# Swaps in an antibody Fv against a Haladaptatus DUF3006 protein

The surface covered by this antibody Fv lay on the DUF3006 domain-containing protein from Haladaptatus. It combined a helix near the C-terminus, where hydrophobic side chains sat among charged and polar ones, with a neighbouring patch of strands and loop.

Target sequence: MTDENTSSPQTFTAVLDRFEEKQAVLLLESDGEIVDELVIQRNDIPESGRHQDAIFTVTIDGSTMVEIEYEPTETEERVDAAQEQFDRLARRPPDDTE

Starting Fv: VH: QVQLQESGPGLVKPSETLSLTCTVSGFFRLESLYHWVRQAPGKGLEWLGVINAFRRTIYNTPFTSRLTISVDTSKNQFSLKLSSVTAADTAVYYCARSIDYGLDHWGQGTLVTVSS VL: EIVLTQSPDFQSVTPKEKVTITCRASQSVGDFLHWYQQKPDQSPKLLIKHASLLASGIPSRFSGSGSGTDFTLTINSLEAEDAATYYCQQFNASPITFGQGTKLEIK

Computed backbone of the complex, before any changes:
Amino acid sequence: MTDENTSSPQTFTAVLDRFEEKQAVLLLESDGEIVDELVIQRNDIPESGRHQDAIFTVTIDGSTMVEIEYEPTETEERVDAAQEQFDRLARRPPDDTE
Amino acid sequence: QVQLQESGPGLVKPSETLSLTCTVSGFFRLESLYHWVRQAPGKGLEWLGVINAFRRTIYNTPFTSRLTISVDTSKNQFSLKLSSVTAADTAVYYCARSIDYGLDHWGQGTLVTVSS
Amino acid sequence: EIVLTQSPDFQSVTPKEKVTITCRASQSVGDFLHWYQQKPDQSPKLLIKHASLLASGIPSRFSGSGSGTDFTLTINSLEAEDAATYYCQQFNASPITFGQGTKLEIK
Repeated sequence: MTDENTSSPQTFTAVLDRFEEKQAVLLLESDGEIVDELVIQRNDIPESGRHQDAIFTVTIDGSTMVEIEYEPTETEERVDAAQEQFDRLARRPPDDTE
Repeated sequence: QVQLQESGPGLVKPSETLSLTCTVSGFFRLESLYHWVRQAPGKGLEWLGVINAFRRTIYNTPFTSRLTISVDTSKNQFSLKLSSVTAADTAVYYCARSIDYGLDHWGQGTLVTVSS
Repeated sequence: EIVLTQSPDFQSVTPKEKVTITCRASQSVGDFLHWYQQKPDQSPKLLIKHASLLASGIPSRFSGSGSGTDFTLTINSLEAEDAATYYCQQFNASPITFGQGTKLEIK
């Protein structure tokens, strides 16, 4: 309840989840978990990150987003990791067929 | 807060195609996988297949020739088509979402009866 | 495919008892095993991830253990609301498979 962060801006990793008309819904992550949703205007999203699954760093002061930055390297790393995890299941263990 | 809901006909004639749609609240997430699972009356759970955010699929072996899972991201939906159905395909069909293959969000299920 | 065999198929139990359910895999699945609870006329609910990690919102009376081929789900003090069918699920290899289920009833 009495946290030193209640009066200072906080940063979160955010994932663009969806667009709803002129708005965008971001999922906020903290310590690897989804902790909240943030709804902002579509045009507030940096143009290079206006796509599903784009990763951002957002800064929130109170309940208001004050800064957003697209993270292209983290986006690509998380895309690659997600595909690798799927590939692992899709690939039957070849050693069991020898 | 993530919700899934199955929709589609509850009655399908033998030899026809069973077609279901799952509506997902929100977009397909990078890490999320979307599954179809069924449960015949009084029986256990049977995994049918999965689709990821990149439209890649894995199907359970008995279904590879009859099953198609697809996604329509503009509608936040993914779908099941199972061709050439028989009475053995009568079941409750669930859609589900997972991270790391733990199915932590399920639809309510829809009964599909295959009846001649 | 990896077959999961649960034991017992059915158990009638008294509230406050400790209940143990086993799942045996036909080949090693490491810790790539989840547990689910399904109450009558409801969708399954994820209970335990990776053999031993509680899913979000699951009471601490549930626990899981094991690796490789032998896994255990434990309910340390059974509540009446725990009457359900329990399933294990492996995700080590395609196809994903479930155990046949263990039904718990309250006496």

The prefixes H: and L: mark the binder's heavy and light chains, and unprefixed residues belong to the target. Numbering runs sequentially along each chain. All structures and effects on binding were computed, and none was measured. Each variant was built from, and compared with, the best design so far, called the reference.

## H:R29K and L:N92V

Swapping in H:R29K (CDR-H1) and L:N92V (CDR-L3) put the variant behind in the prediction. H:Arg29 had rested against Ile34, while L:Asn92 had no stable partner. The new complex could not be modelled reliably, so contacts did not explain the setback, which came despite lysine keeping the positive charge.

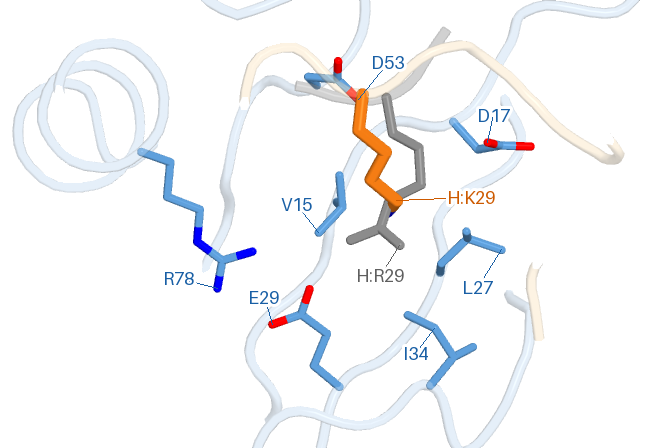
H:R29K, with the old side chain gray, the new one orange, and target residues including Asp17, Ile34 and Asp53 blue. Dashes in these pictures mark polar contacts in a single prediction; only those that persist from model to model count as bonds in the text.

## H:E31Y and L:I96E

The variant with H:E31Y in CDR-H1 and L:I96E in CDR-L3 came out behind. H:Glu31 had formed a salt bridge with Arg78, and L:Ile96 had lain against Leu89. Removing that charge pair or putting a carboxylate beside leucine could have hurt, but the variant's placement was too uncertain to tell.

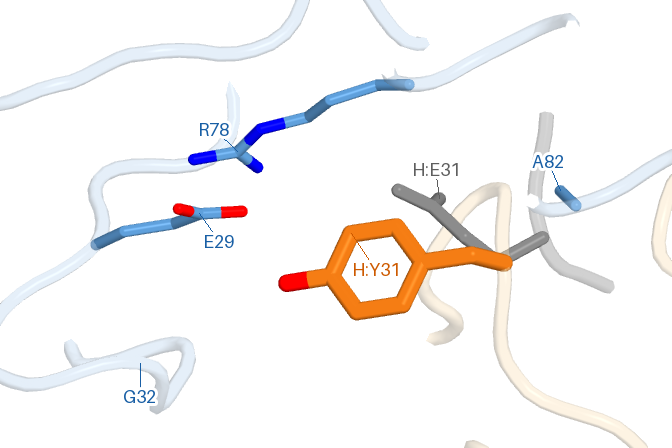
H:E31Y beside target Glu29, Gly32, Arg78 and Ala82.

## H:N52S, H:R56Q and H:Y101H

Together, H:N52S and H:R56Q in CDR-H2 and H:Y101H in CDR-H3 came out about level with the reference and were not kept. The shorter H:Ser52 only grazed Phe86. H:Gln56 stayed against Phe86 but lacked arginine's salt bridge to Asp87 and hydrogen bond to Gln83. H:His101 exchanged tyrosine's Leu89 contact for hydrogen bonds to Glu84 and Gln85, perhaps offsetting those losses.

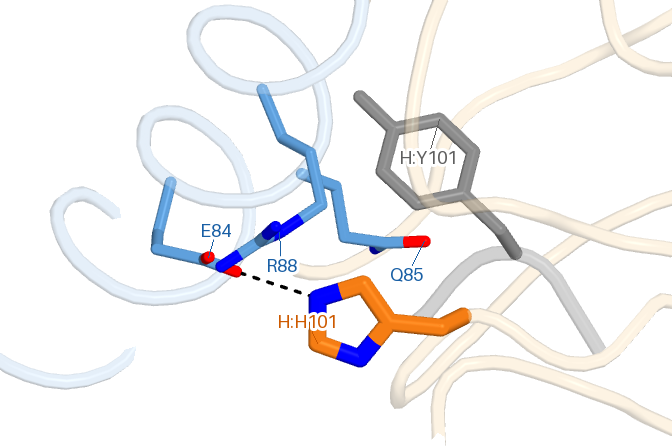
H:Y101H near Glu84, Gln85 and Arg88, with the old binder laid onto the new pose.

## H:R29V and H:L33I

The CDR-H1 swaps H:R29V and H:L33I fell behind in the prediction. The original residues had touched Ile34 and Phe86, respectively. Both replacements branch close to the backbone and might have strained the loop, though no dependable structure emerged to support this.

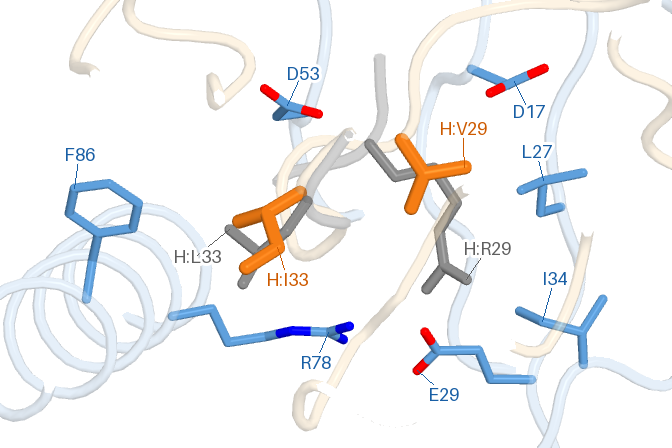
H:R29V and H:L33I laid onto the earlier pose, with target residues including Ile34, Asp53 and Phe86.

## H:F27N and L:N92Y

With H:F27N in CDR-H1 and L:N92Y in CDR-L3, the prediction was essentially unchanged, and the reference stayed. Where H:Phe27 had leaned on Asp17, asparagine hydrogen-bonded to that residue's backbone and touched Gln52. L:Tyr92 gained a bond to Arg88 through its own backbone. These added polar contacts brought no clear net benefit.

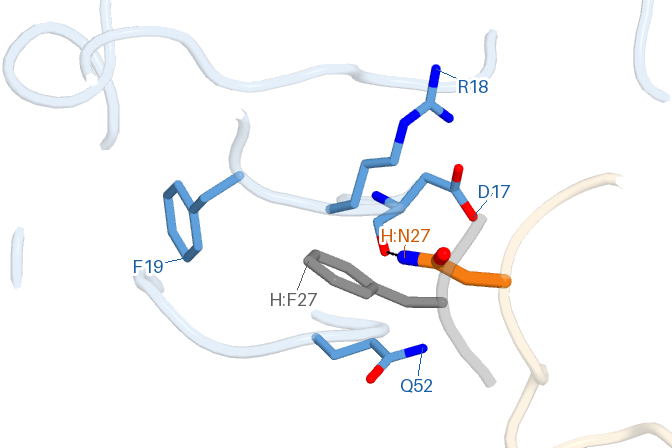
H:F27N among target Asp17, Arg18, Phe19 and Gln52.

## H:R29Q and H:Y101M

Pairing H:R29Q with H:Y101M left the variant behind the reference. The swaps removed a positive charge beside Ile34 and an aromatic ring beside Leu89. No trustworthy arrangement was predicted, so the cause remained open.

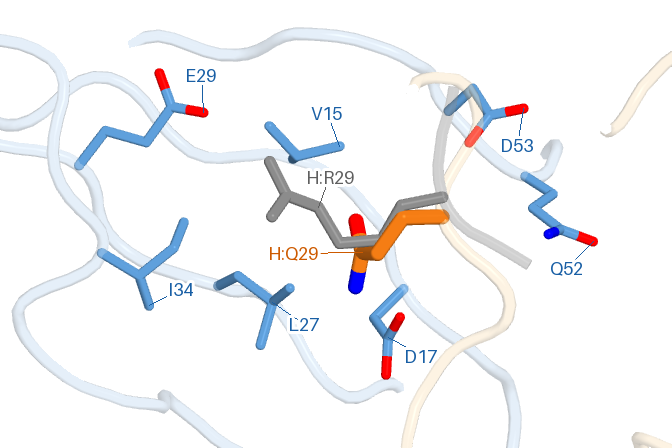
H:R29Q laid onto the earlier pose, near Val15, Ile34, Gln52 and Asp53.

## H:L30A and L:S94G

H:L30A in CDR-H1 and L:S94G in CDR-L3 came out ahead in the prediction, and both were carried forward. H:Leu30 had contacted Asp53, Arg78 and Val79, whereas alanine sat against Asp53 and bonded to it through the binder's backbone. L:Gly94 replaced serine's contact on Leu89 with backbone-to-backbone hydrogen bonds to Leu89 and Arg91. Smaller residues probably let the main chains approach the target, though either swap could have supplied the gain.

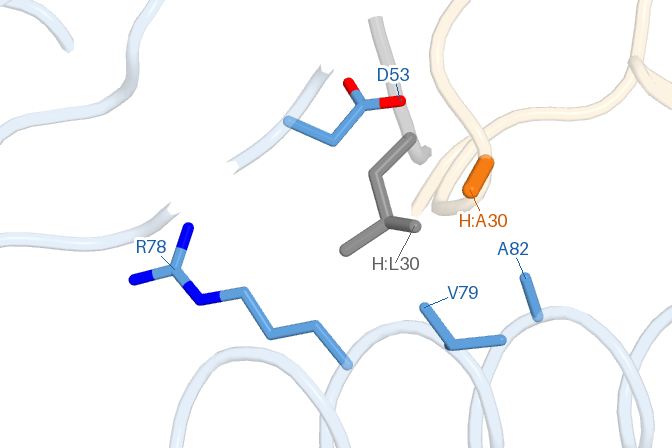
H:L30A with target Asp53, Arg78, Val79 and Ala82.

## H:F28L and L:F32D

The combination of H:F28L in CDR-H1 and L:F32D in CDR-L1 moved ahead and became the reference. H:Leu28 preserved a backbone hydrogen bond to Gln52. L:Phe32 had lain against Arg88, while aspartate found no consistent partner. Elsewhere, H:Tyr101 gained contact with Leu89 and a bond to the Gln85 backbone, as L:Phe91 eased away from Leu89. The benefit may therefore have been indirect.

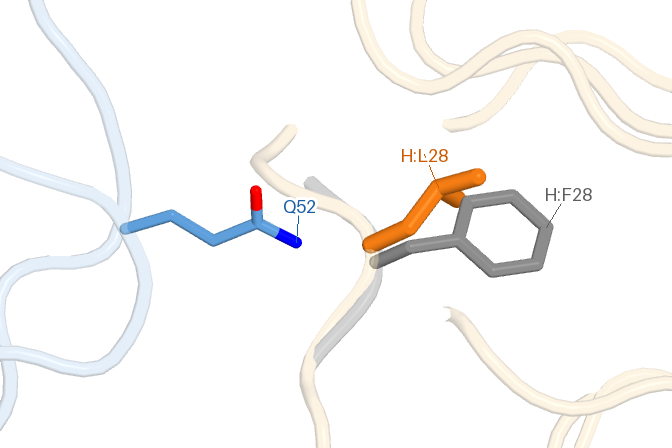
H:F28L beside target Gln52.

## H:A30W and H:Y101S

In the prediction, H:A30W with H:Y101S came out behind. Tryptophan kept alanine's contacts with Asp53 and Val79, reached His51 and hydrogen-bonded to Gln52. Serine, however, only brushed Gln85, losing tyrosine's hydrogen bond there and its packing against Leu89. Either that loss or the bulk in CDR-H1 could have outweighed the new contacts.

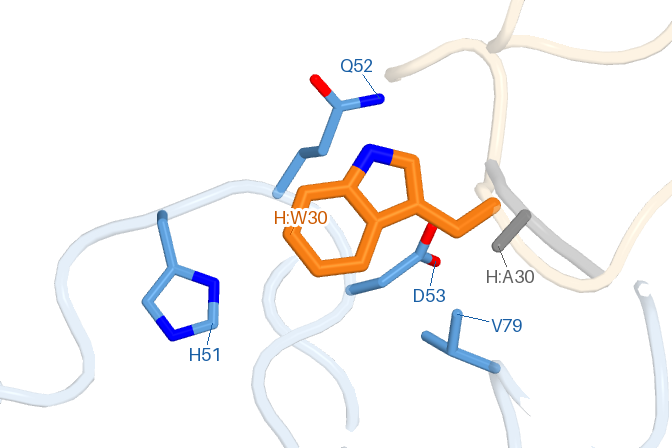
H:A30W among target His51, Gln52, Asp53 and Val79.

## H:A30L and H:T57F

The reversion H:A30L, joined by H:T57F in CDR-H2, also finished behind. Leucine added contact with Gln52 while retaining Asp53 and Val79, and H:Phe57 remained as marginal to Phe86 as threonine had been. The contacts offered no clear explanation, although the result fitted a preference for the small H:Ala30.

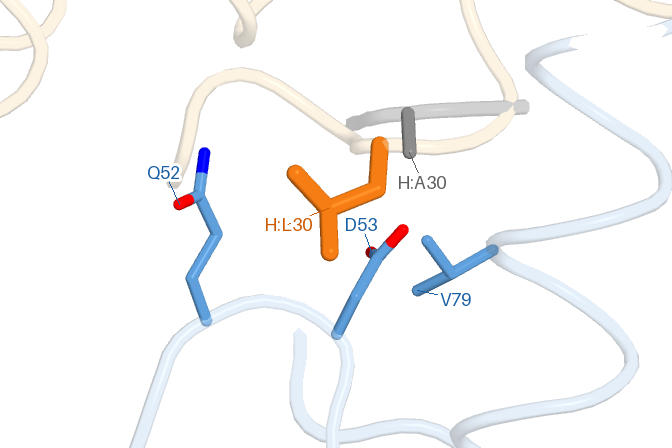
H:A30L beside target Gln52, Asp53 and Val79.

## H:G26K and H:I58V

H:G26K in CDR-H1 and H:I58V in CDR-H2 came out far behind in the prediction. Glycine had scarcely reached Asp17 and Arg18; lysine formed a salt bridge with the former but brought like charge near the latter. H:Val58, one carbon smaller than isoleucine, retained Phe86 and Ala90 but lost Leu89. The backbone bond from L:Gly94 to Leu89 also disappeared. Poorer coverage of this leucine and charge repulsion were both plausible costs.

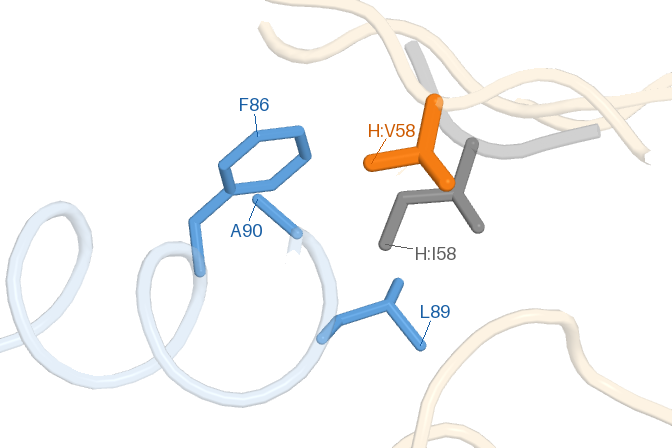
H:I58V with target Phe86, Leu89 and Ala90.

## H:E31D, H:F54E and L:F91H

The variant carrying H:E31D in CDR-H1, H:F54E in CDR-H2 and L:F91H in CDR-L3 came out ahead, and all three swaps entered the reference. H:Asp31 still touched Arg78 but without the salt bridge. H:Glu54 gave up phenylalanine's packing against Val79 and Gln83, and L:His91 stayed peripheral.

The gains appeared at the unchanged H:Arg29, which met Val15, hydrogen-bonded to the backbones of Leu16 and Gln52, and no longer lay near the like charge of Arg78. Arginine can donate hydrogen bonds to several carbonyls at once, so its better seating may have explained the result. No single swap could be credited.

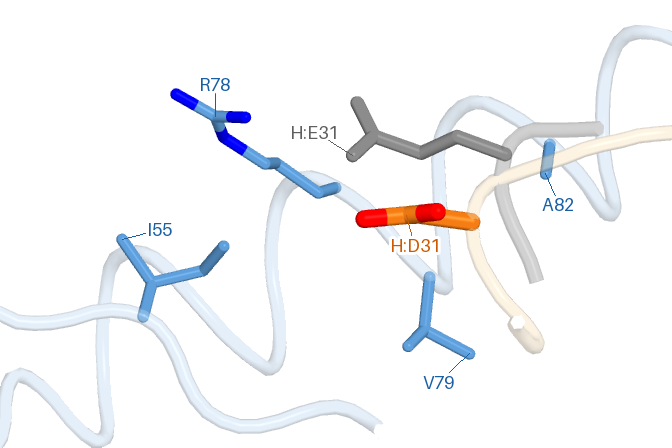
H:E31D near target Ile55, Arg78, Val79 and Ala82.

## H:L33Y and H:I58Y

Introducing H:L33Y and H:I58Y set the design far behind. H:Tyr33 kept leucine's contacts with Gln85 and Phe86 and added hydrogen bonds to Gln85 and the Ala82 backbone. H:Tyr58 retained Leu89 and Ala90 but lost Phe86. Meanwhile, H:Arg29 lost its bonds to the target backbone and approached Arg78 again, suggesting that the larger rings disturbed the fit beyond their own sites.

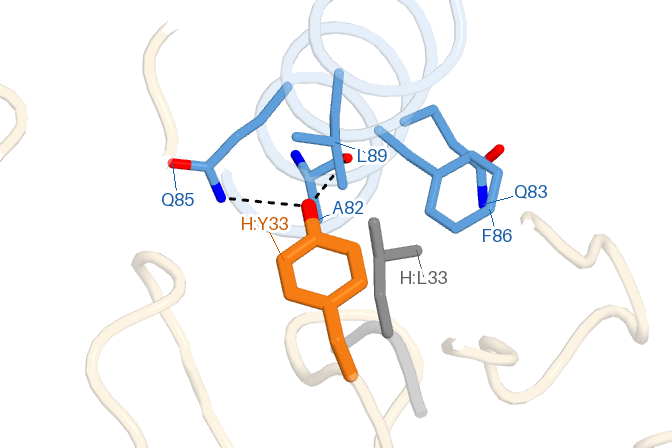
H:L33Y with target residues including Ala82, Gln85 and Phe86.

## H:E54F and L:G94S

Two reversions, H:E54F and L:G94S, landed far behind in the prediction. Both replaced glancing contacts with firmer ones, phenylalanine against Val79 and Gln83 and serine against Leu89. Yet H:Arg29 lost Val15 and its bonds to Leu16 and Gln52. The local packing seemed to come at the expense of the arginine's position.

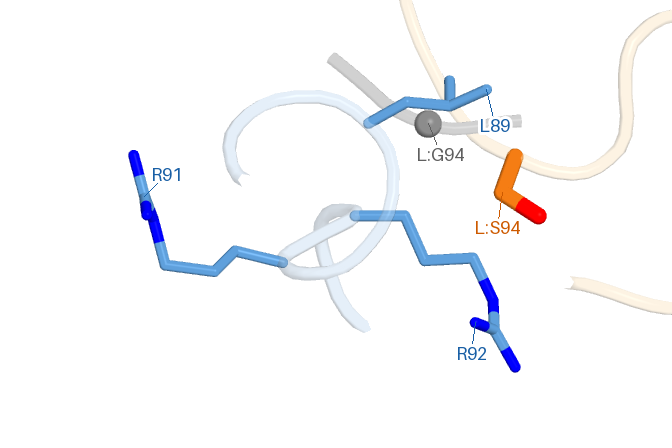
L:G94S beside target Leu89, Arg91 and Arg92.

## H:R29I and H:D31E

With H:R29I and H:D31E, the variant came out far behind. Isoleucine touched Asp17, but its side chain could not reproduce arginine's hydrogen bonds. H:Glu31 only skimmed Arg78, where aspartate had rested. The binder shifted, and H:Phe27 lost Leu16, Phe19 and its backbone bond to Asp17, consistent with H:Arg29 having anchored the loop.

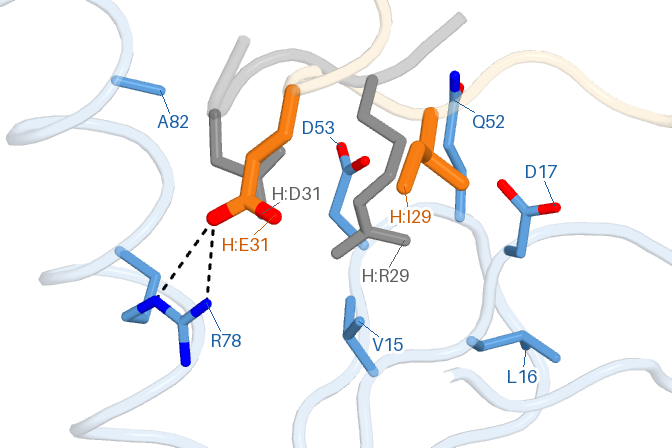
H:R29I and H:D31E with target residues including Leu16, Asp17, Asp53 and Arg78.

## H:R29Y and H:Y101H

H:R29Y combined with H:Y101H fell far behind the reference. H:Tyr29 lay against Ile34 instead of occupying arginine's site, and H:Phe27 again lost Phe19 and its Asp17 bond. H:His101 kept contact with Gln85 and Arg88 and hydrogen-bonded to Glu84. Because this histidine had appeared in a level variant, losing arginine was the likelier cause, though the backgrounds differed.

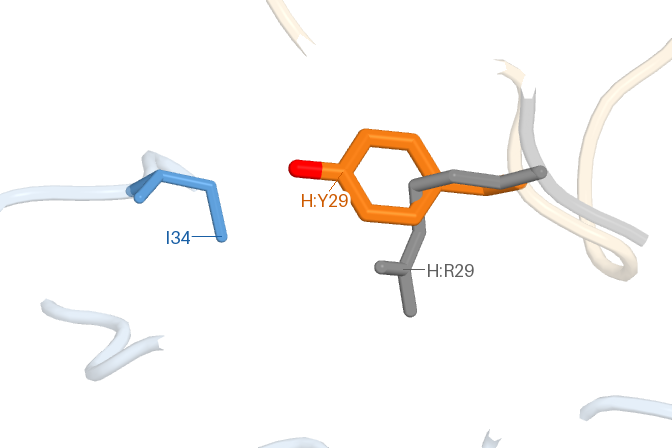
H:R29Y near target Ile34, with the old binder laid onto the new pose.

## The design with H:F28L, H:L30A, H:E31D, H:F54E, L:F32D, L:F91H and L:S94G

These seven swaps made up the best design, which came out far ahead of the start and had a confidently predicted interface.

Final Fv: VH: QVQLQESGPGLVKPSETLSLTCTVSGFLRADSLYHWVRQAPGKGLEWLGVINAERRTIYNTPFTSRLTISVDTSKNQFSLKLSSVTAADTAVYYCARSIDYGLDHWGQGTLVTVSS VL: EIVLTQSPDFQSVTPKEKVTITCRASQSVGDDLHWYQQKPDQSPKLLIKHASLLASGIPSRFSGSGSGTDFTLTINSLEAEDAATYYCQQHNAGPITFGQGTKLEIK

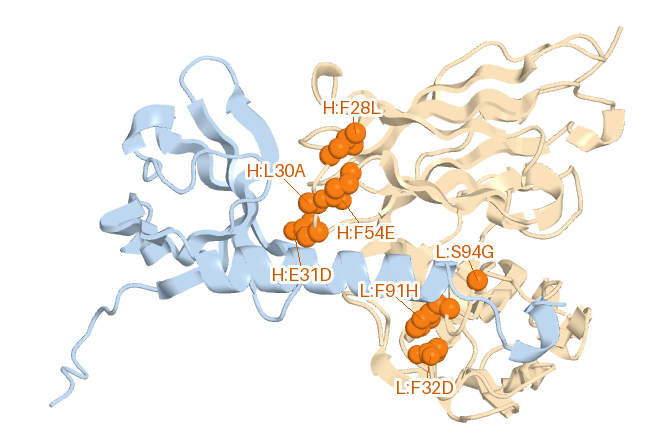
The whole final complex, with the target pale blue, the binder pale orange and side chains differing from the start as orange spheres.

## What the target wanted from a binder

On the strand and loop patch, the predictions favored H:Arg29 lying against Val15 and bonding to the backbones of Leu16, Gln52 and Asp53. Every variant replacing it fell behind, although each carried another swap. Beside it, H:Phe27 covered Leu16 through Phe19, while H:Leu28 and the small H:Ala30 bonded through their main chains.

On the helix, they favored medium-sized hydrophobic side chains around Phe86 and Leu89, supplied by H:Leu33, H:Val50, H:Ile58 and L:Ile96. H:Ile58 spanned both target residues, whereas valine and tyrosine each missed one. At the polar rim of the final model, H:Arg56 paired with Asp87, L:Asp32 paired with Arg88, and H:Tyr101 lay along Gln85 and Arg88. An early level variant suggested some tolerance in this rim.

The predictions argued against enlarging H:Ala30 or L:Gly94, placing charge at L:Ile96, or crowding the helix with tyrosines, all inferences from combined swaps. Extra local contacts did not pay when H:Arg29 lost its hold on the target backbone.